Shaping a helical minibinder for a bacterial DUF5683 protein

The target is a bacterial DUF5683 domain-containing protein, or possibly one domain of it.

Target sequence: MSGISIDPELDRIRELESTHKSLWKPIVSMVVSGAVSAYYKLQANEAYDQYRRSLDQSSIQYYYDQTKKYDTYSTISFVIFQGSFGWMIYKLIR

The site is helical. Target residues F78, F81, F85, M88, I89 and L92 form a hydrophobic stretch, joined by I27 and M30, with a polar patch around K41, N45, D71 and S74 at one end. The binder is a 63-residue minibinder that lays two helices along this surface.

Starting design: MRRIDILILSFVTNLVVLRVITGGDPSRETEARLLATAIAVDIAVVFAVLEEEEEEERRRRRR

Modelled complex:
């Protein structure tokens, strides 16, 4: 019934929620872009292994192209990760 | 540790990872490990900063 909630545990939950709301978008962006970058790097490594095993000229070219493609995607995702990290730092410094 | 120190650490780590990835070192396992390490370090920095903000907010309330 009091208009002022002085429960310390409730205040902590409210603060965590507020902090997470303010920084939630950069944090989610970091986690997603980092996971995507790691995924593409793993795919690139798989494609590279197939490239090394390939004896056919067509297979060699195909897997080499896939390795380059996945490495590019991993790099782009990592750049997005860095941007999200910088965005989070900017909000903290501001 | 100040926020400036955290920023410098993060940039140095990220530059090392970026150089390894773009440099095309022979070991693809090394590239993958450095990428994973950079991501983990950056997430740890975020967690540490969040803990510092919680401590600062507690101090403000006590004052």
């Amino acid at each position: 019934m009091s208009g002022i909630s002085i429960d310390p545990e409730l205040d902590r939950i409210r603060e965590l929620e507020s902090t997470h709301k303010s920084l939630w978008k950069p944090i989610v962006s970091m986690v997603v872009s980092g996971a995507v970058s790691a995924y593409y790097k793993l795919q690139a490594n798989e494609a590279y292994d197939q490239y090394r095993r390939s004896l056919d000229q067509s297979s060699i070219q195909y897997y080499y192209d896939q390795t380059k493609k996945y490495d590019t995607y991993s790099t782009i995702s990592f750049v997005i990760f860095q941007g999200s990290f910088g965005w989070m730092i900017y909000k903290l410094i501001r | 540790m100040r926020r400036i120190d955290i920023l410098i650490l993060s940039f140095v780590t990220n530059l090392v990872v970026l150089r390894v990835i773009t440099g095309g070192d022979p070991s693809r396992e090394t590239e993958a490990r450095l990428l994973a390490t950079a991501i983990a370090v950056d997430i740890a920095v975020v967690f540490a900063v969040l803990e510092e903000e919680e401590e600062e907010e507690r101090r403000r309330r006590r004052r």

All structures and outcomes here come from prediction, and none is measured in an experiment. Each candidate is made from the working design, the best so far, and compared with it. Swaps always refer to binder positions, and because they come in groups, an outcome belongs to the whole group.

The first candidate swaps L to Q at position 35 and D to T at position 42, both in the second helix. L35 rests on target K41 and F78, and D42 on target F81 and F85. Introduced together, the swaps improve predicted binding, and this becomes the working design. Q35 keeps its packing and adds hydrogen bonds to target S37 and S74. T42 meets the same rings as before, probably sparing the cost of burying a charge.

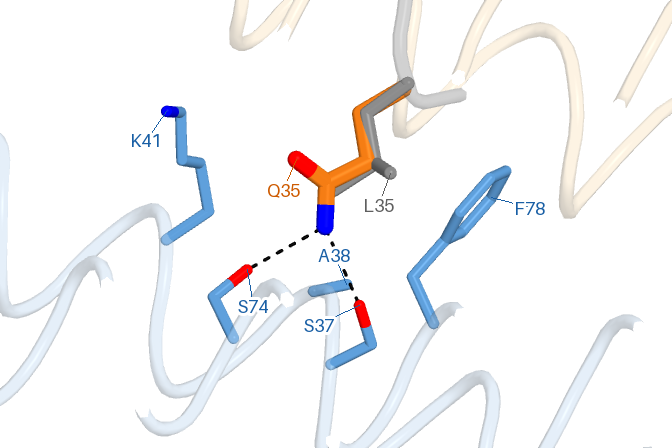
L to Q at position 35 near target S37, K41, S74 and F78, with the old side chain gray, the new one orange and target residues blue. Here and below, any dashes link polar atoms that lie close in one sampled model; the discussion ignores those that don't recur across predictions.

Next come R to H at position 28 and E to Q at position 31. R28 touches target N45 and Y48 and forms a salt bridge with D71, though it lies near the like-charged K41. E31 pairs with that lysine. Predicted binding resembles that of the working design, which stays. H28 hydrogen-bonds to target N45 and D71, and Q31 to K41, so neutral bonds may roughly replace the charged ones.

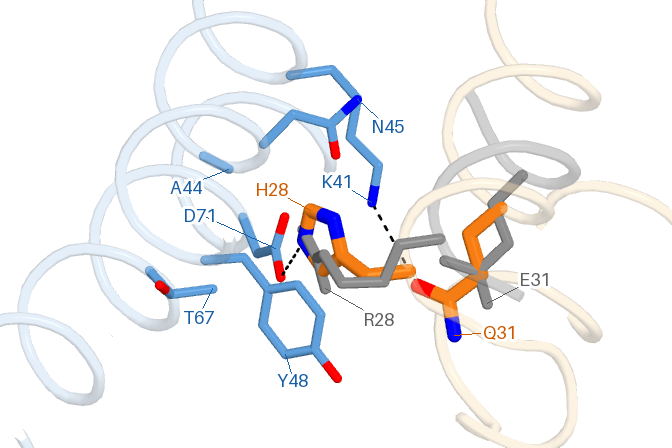
R to H at position 28 and E to Q at position 31, near target K41, N45, Y48 and D71.

Another candidate swaps A to V at position 36 and E to L at position 57. A36 has no steady partner, and E57 grazes target H20. With these applied, predicted binding should hold about level, and neither is kept. V36 only brushes target A38 and L57 finds no lasting contact, so the interface hardly changes.

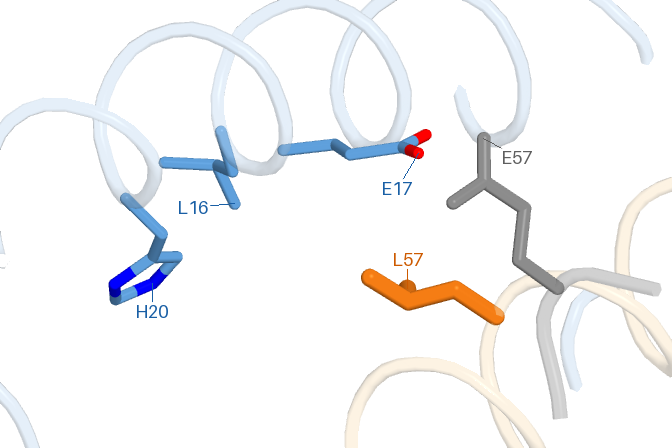
E to L at position 57, near target L16, E17 and H20.

Now consider L to D at position 7, in the first helix, with E to K at position 31. L7 lies on target F85, M88 and I89, while E31 pairs with target K41. This variant is predicted to bind worse and is dropped. Its pose is too uncertain to read, but a charge on a hydrophobic patch and a lysine facing a lysine are both plausible costs.

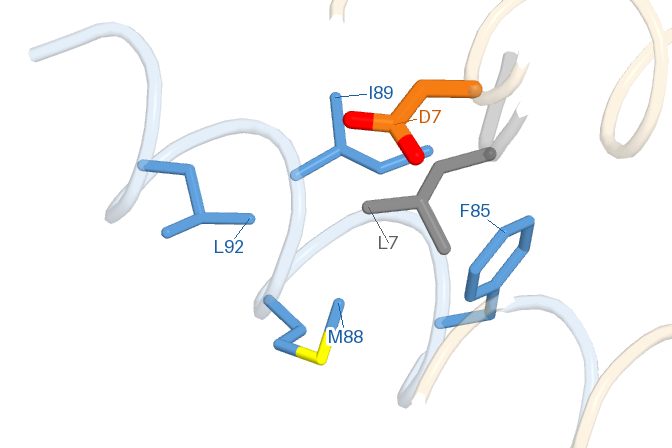
L to D at position 7, near target F85, M88, I89 and L92.

The next candidate swaps S to Q at position 10 and E to Q at position 31. S10 touches target F85, and E31 still has its salt bridge to target K41. In this binder the pair improves predicted binding, and both are carried forward. Q10 stays on F85, perhaps covering more of the ring, while Q31 holds K41 through a hydrogen bond.

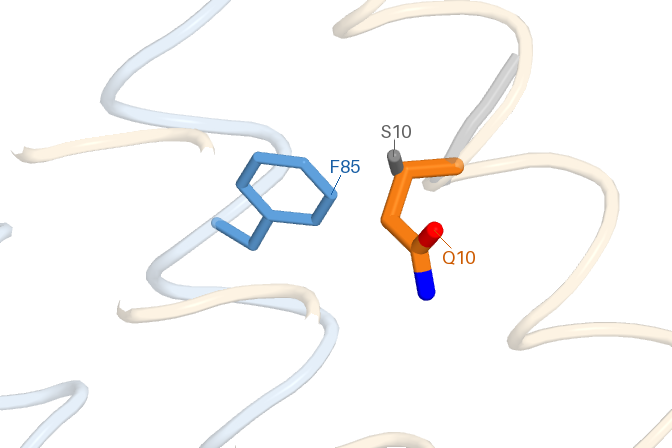
S to Q at position 10, beside target F85.

Then come I to L at position 4, N to D at position 14 and Q to L at position 31. I4 grazes target I93, while N14 and Q31 hydrogen-bond to target Q82 and K41, respectively. Predicted binding trails that of the working design. L4 settles onto I93, but D14 and L31 make only glancing contacts. The lost hydrogen bonds are the likely cost.

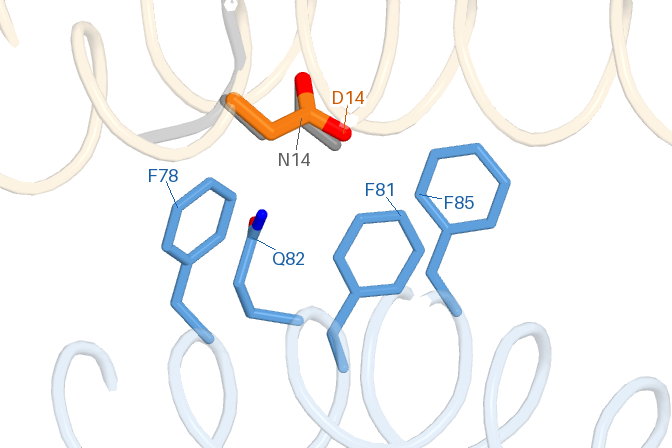
N to D at position 14, near target F78, F81, Q82 and F85.

The following candidate swaps I to W at position 39, E to L at position 53 and R to A at position 60. I39 sits on target G34, F78 and F81, E53 skims target L92, and R60 has no steady partner. With all three applied, binding should strengthen by the prediction, and they join the working design. W39 spreads across target V31, G34, A35 and F81 and hydrogen-bonds to the backbone of M30. L53 and A60 add no contacts, so the larger ring, fitting over small target residues, may explain the gain.

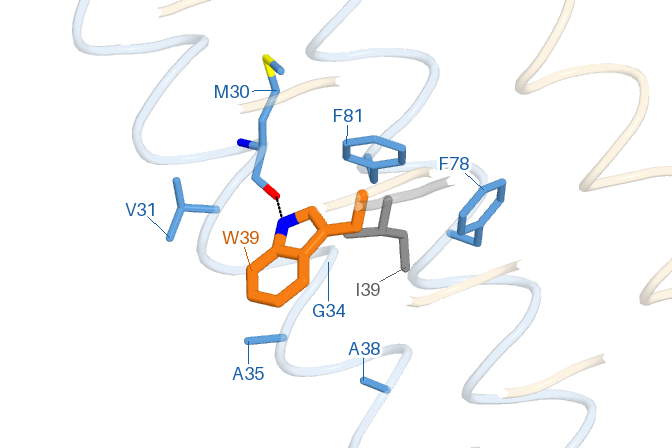
I to W at position 39, near target M30, V31, G34, A35 and F81.

R to H at position 28 is now paired with E to D at position 57. R28 touches target A44, N45, Y48 and D71, and E57 sits near the like-charged target E17. The variant is predicted to bind far worse. H28 hydrogen-bonds to D71 without the salt bridge, and D57 has no steady contact. Histidine was tolerated in an earlier pairing, so these contacts do not readily explain so large a drop.

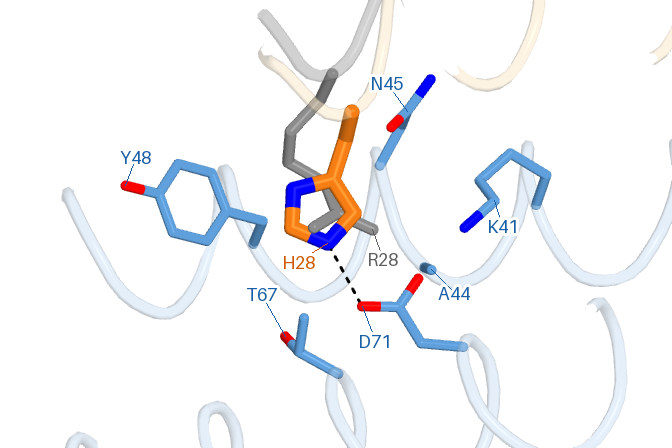
R to H at position 28, near target K41, N45, Y48, T67 and D71.

Next are L to I at position 15 and I to Y at position 21, both in the first helix. L15 leans on target Q82, and I21 on target F78. Together the swaps severely impair predicted binding. No reliable pose emerges, though the tyrosine may be too bulky or the branched isoleucine may sit poorly in the helix.

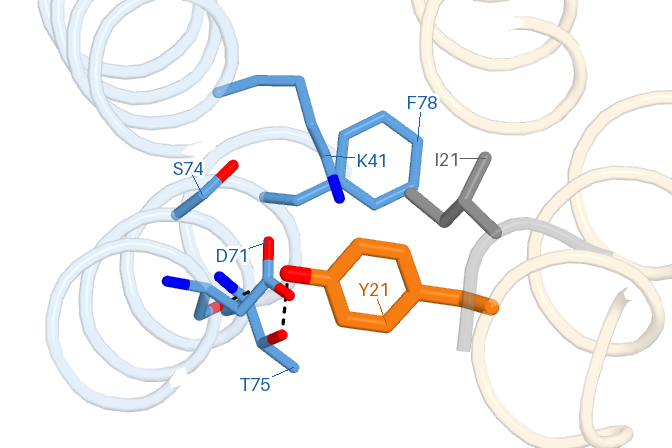
I to Y at position 21, near target K41, S74, T75 and F78.

Another candidate swaps L to F at position 7 and V to A at position 17. L7 covers target F85, M88 and I89, and V17 just reaches target F78. Predicted binding falls far behind that of the working design. F7 extends to target L92, while A17 loses touch and binder T22 leaves target T75. The larger ring may push the helix out of place, so an added contact need not be a gain.

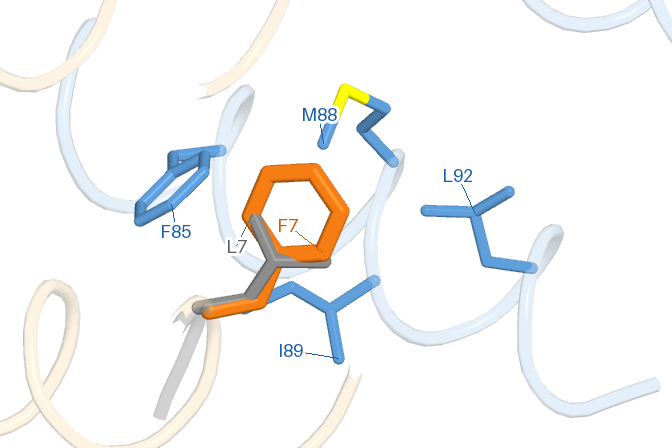
L to F at position 7, near target F85, M88, I89 and L92.

Now take L to R at position 18 with I to F at position 43. L18 lies against target F78 and V79, and I43 against target M30 and V31. With these applied, predicted binding should weaken, so neither is kept. R18 hydrogen-bonds to target T75 and F43 reaches target F81, but binder W39 loses its bond to the target M30 backbone. Two large rings a helical turn apart may crowd each other.

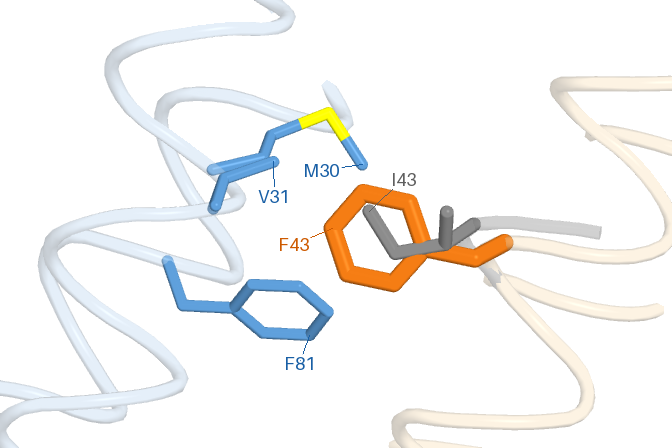
I to F at position 43, near target M30, V31 and F81.

The next candidate swaps I to L at position 4, R to F at position 28 and A to G at position 38. I4 skims target L92 and I93, R28 bonds to target N45 and D71, and A38 skims target F78 and F81. It is predicted to bind much worse. L4 only grazes I93, and G38 has no steady contact. F28 rests on target Y48, T67 and D71 but cannot make arginine's polar bonds, a likely cost, and glycine may also loosen the helix.

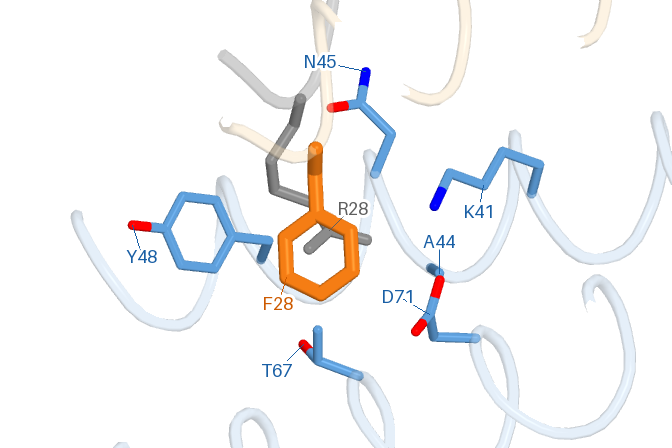
R to F at position 28, near target N45, Y48, T67 and D71.

Then come I to F at position 21, A to G at position 32 and I to M at position 43. I21 touches target F78, A32 brushes target K41 and N45, and I43 meets target M30 and V31. In this binder the swaps impair predicted binding. The pose shifts, placing F21 on target S37 and K41 and M43 on target F81, with G32 out of contact. Binder L7 and Q10 leave target F85, which probably costs more than the new contacts return.

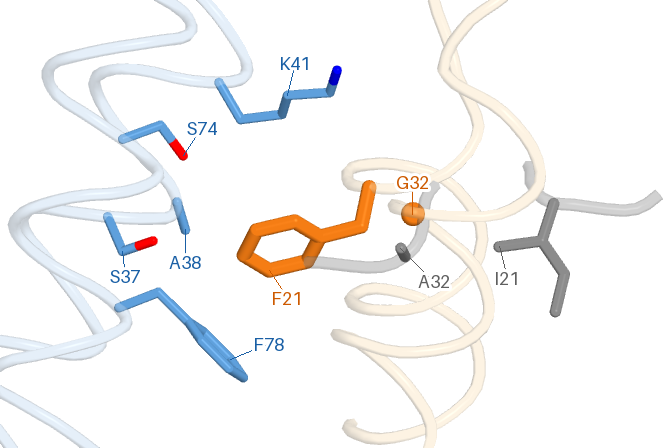
I to F at position 21 and A to G at position 32, with the old binder laid onto the new pose near target S37, K41 and F78.

Another candidate swaps I to E at position 21 and E to H at position 57. I21 rests on target F78, and E57 lies near target E17. Predicted binding trails the working design by a wide margin. With no trustworthy pose the cause is open, but a charge beside F78 is a reasonable suspect.

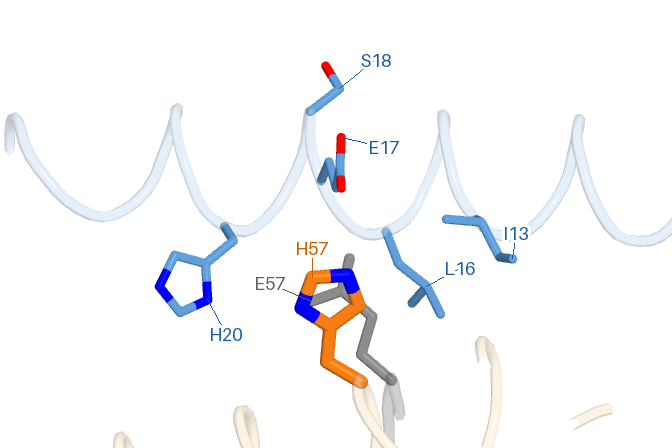
E to H at position 57, near target I13, L16, E17 and H20.

Next are L to M at position 18 and T to V at position 42. L18 contacts target F78 and V79, and T42 lies on target F81 and F85. With both applied, predicted binding should weaken sharply. The pose is again uncertain, leaving no contacts to explain why such conservative swaps cost so much.

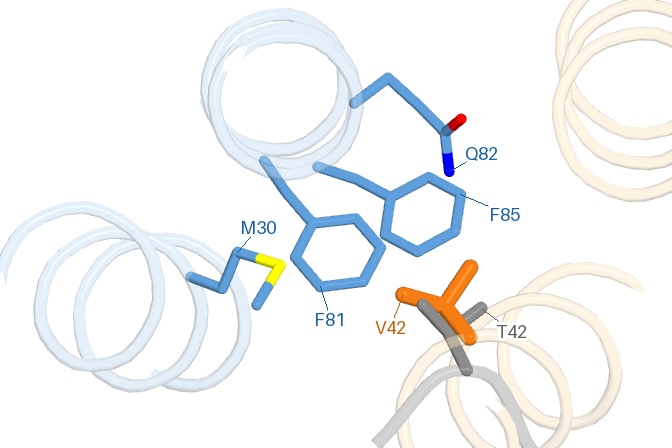
T to V at position 42, near target M30, F81, Q82 and F85.

The following candidate swaps F to Y at position 11, Q to R at position 35 and F to Y at position 47. F11 covers target Q82, F85, G86 and I89, Q35 bonds to target S37 and S74, and F47 grazes target I27. The variant is predicted to bind far worse. Y11 loses its packing and backbone hydrogen bond at Q82, R35 trades S37 for target T75, and Y47 has no steady contact. The longer side chains at 11 and 35 may overshoot snug sites.

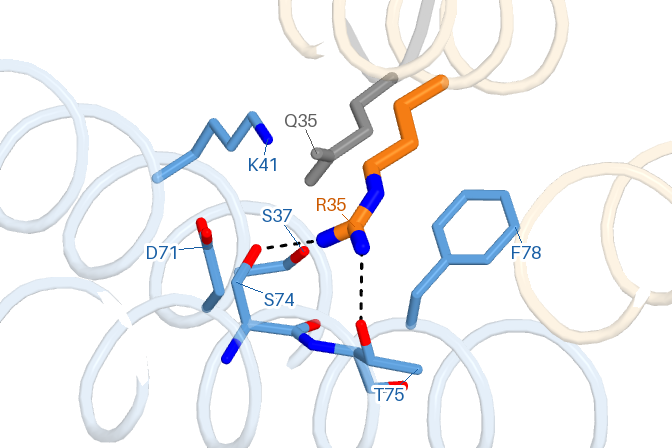
Q to R at position 35, near target S37, K41, S74, T75 and F78.

Now consider L to Q at position 7 with R to K at position 28. L7 sits on target F85, M88 and I89, and R28 links target N45 and D71. Introduced together, they greatly impair predicted binding, and no dependable pose results. Glutamine may be too polar for that patch, and lysine keeps the charge but lacks arginine's broad hydrogen-bonding group.

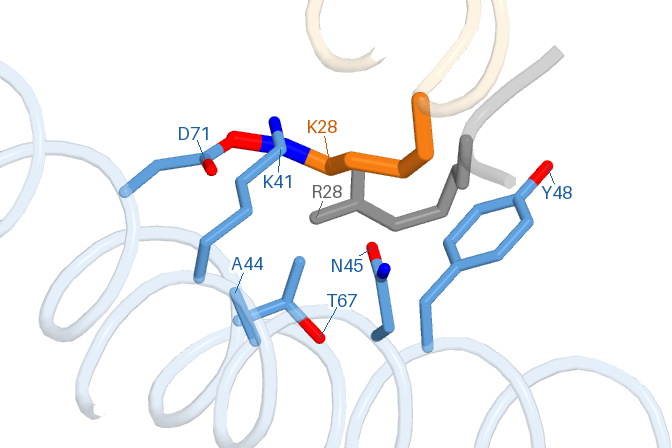
R to K at position 28, near target K41, N45, Y48 and D71.

Another candidate swaps L to A at position 7 and E to L at position 57. L7 has the same hydrophobic partners, and E57 still faces the like-charged target E17. Predicted binding far surpasses that of the working design, and both swaps are kept. A7 retains target F85 and I89, L57 lies on target L16 and E17, and binder I4 and V49 settle onto target L92. A smaller residue at 7 may let the helices seat closer while L57 removes a repulsion. L57 made no evident difference earlier, so any benefit probably depends on context.

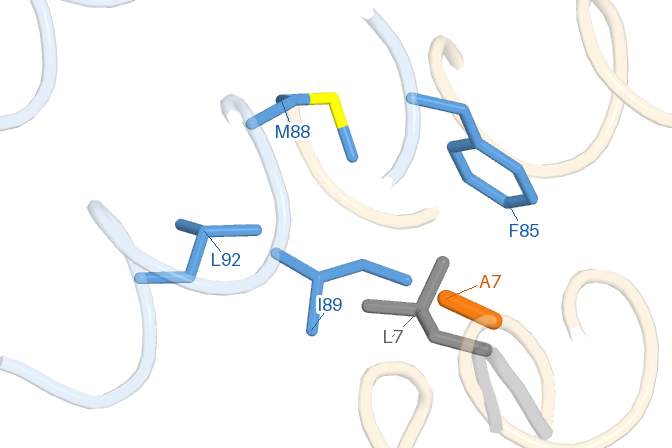
L to A at position 7, near target F85, M88, I89 and L92.

Next come L to R at position 18 and W to I at position 39. L18 touches target F78 and V79, while W39 spans target V31, G34, A35 and F81 and bonds to the M30 backbone. With these applied, predicted binding should strengthen, and this becomes the working design. R18 hydrogen-bonds to target T75 and packs against F78, and I39 returns to target G34, F78 and F81. R18 made the same bond in a losing candidate, so its neighbors seem to matter, and tryptophan appears dispensable.

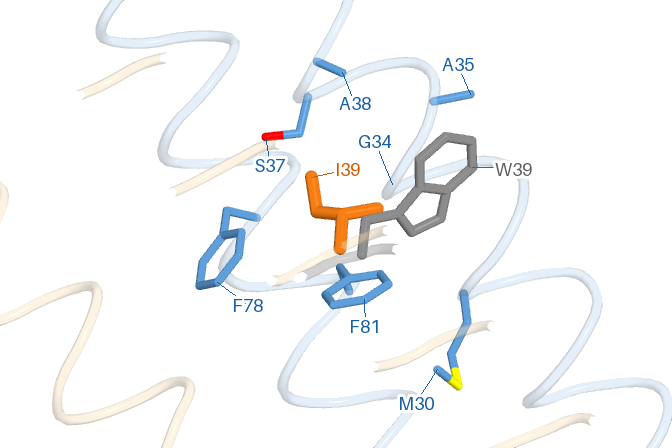
W to I at position 39, near target M30, G34, F78 and F81.

This last working design is the best overall, with a confidently modelled interface and far better predicted binding than the start. It carries the swaps to A7, Q10, R18, Q31, Q35, T42, L53, L57 and A60.

Final design: MRRIDIAILQFVTNLVVRRVITGGDPSRETQARLQATAIAVTIAVVFAVLEELEEELRRARRR

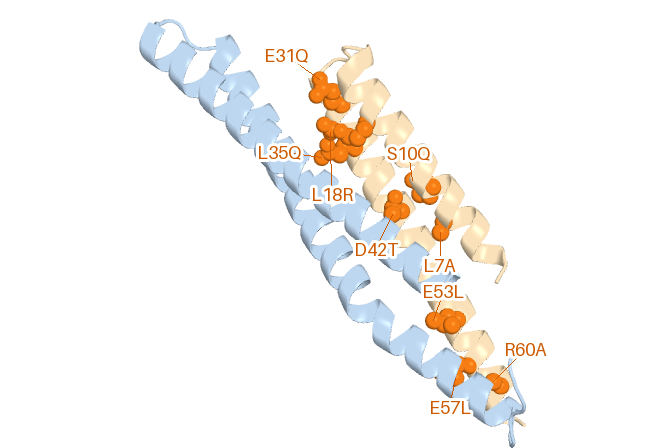
The final complex, with the target pale blue, the binder pale orange and side chains that differ from the start as orange spheres.

The predictions favor close, uncrowded packing along the target's hydrophobic stretch. Binder I4, a small A7, Q10 and F11 cover the region from target F85 to I93. Binder I39, T42 and I43 meet target F81, with tryptophan also workable at 39, while V46, V49 and L50 cover target I27, M30, M88 and L92. Farther along, binder L53 and L57 rest near target H20 and L16, and R61 and R63 pair with target E17 and E9.

At the polar end, they favor matched partners: binder N14 for target Q82, R18 for T75, R28 for N45 and D71, Q31 for K41, and Q35 for S37 and S74. They lean against charged, polar or aromatic residues at binder position 7, replacing I21 or I43, glycine within the second helix, and lysine or leucine at 31. Each of these was tried alongside other swaps, so treat them as patterns in the predictions, with the individual effects still unproven.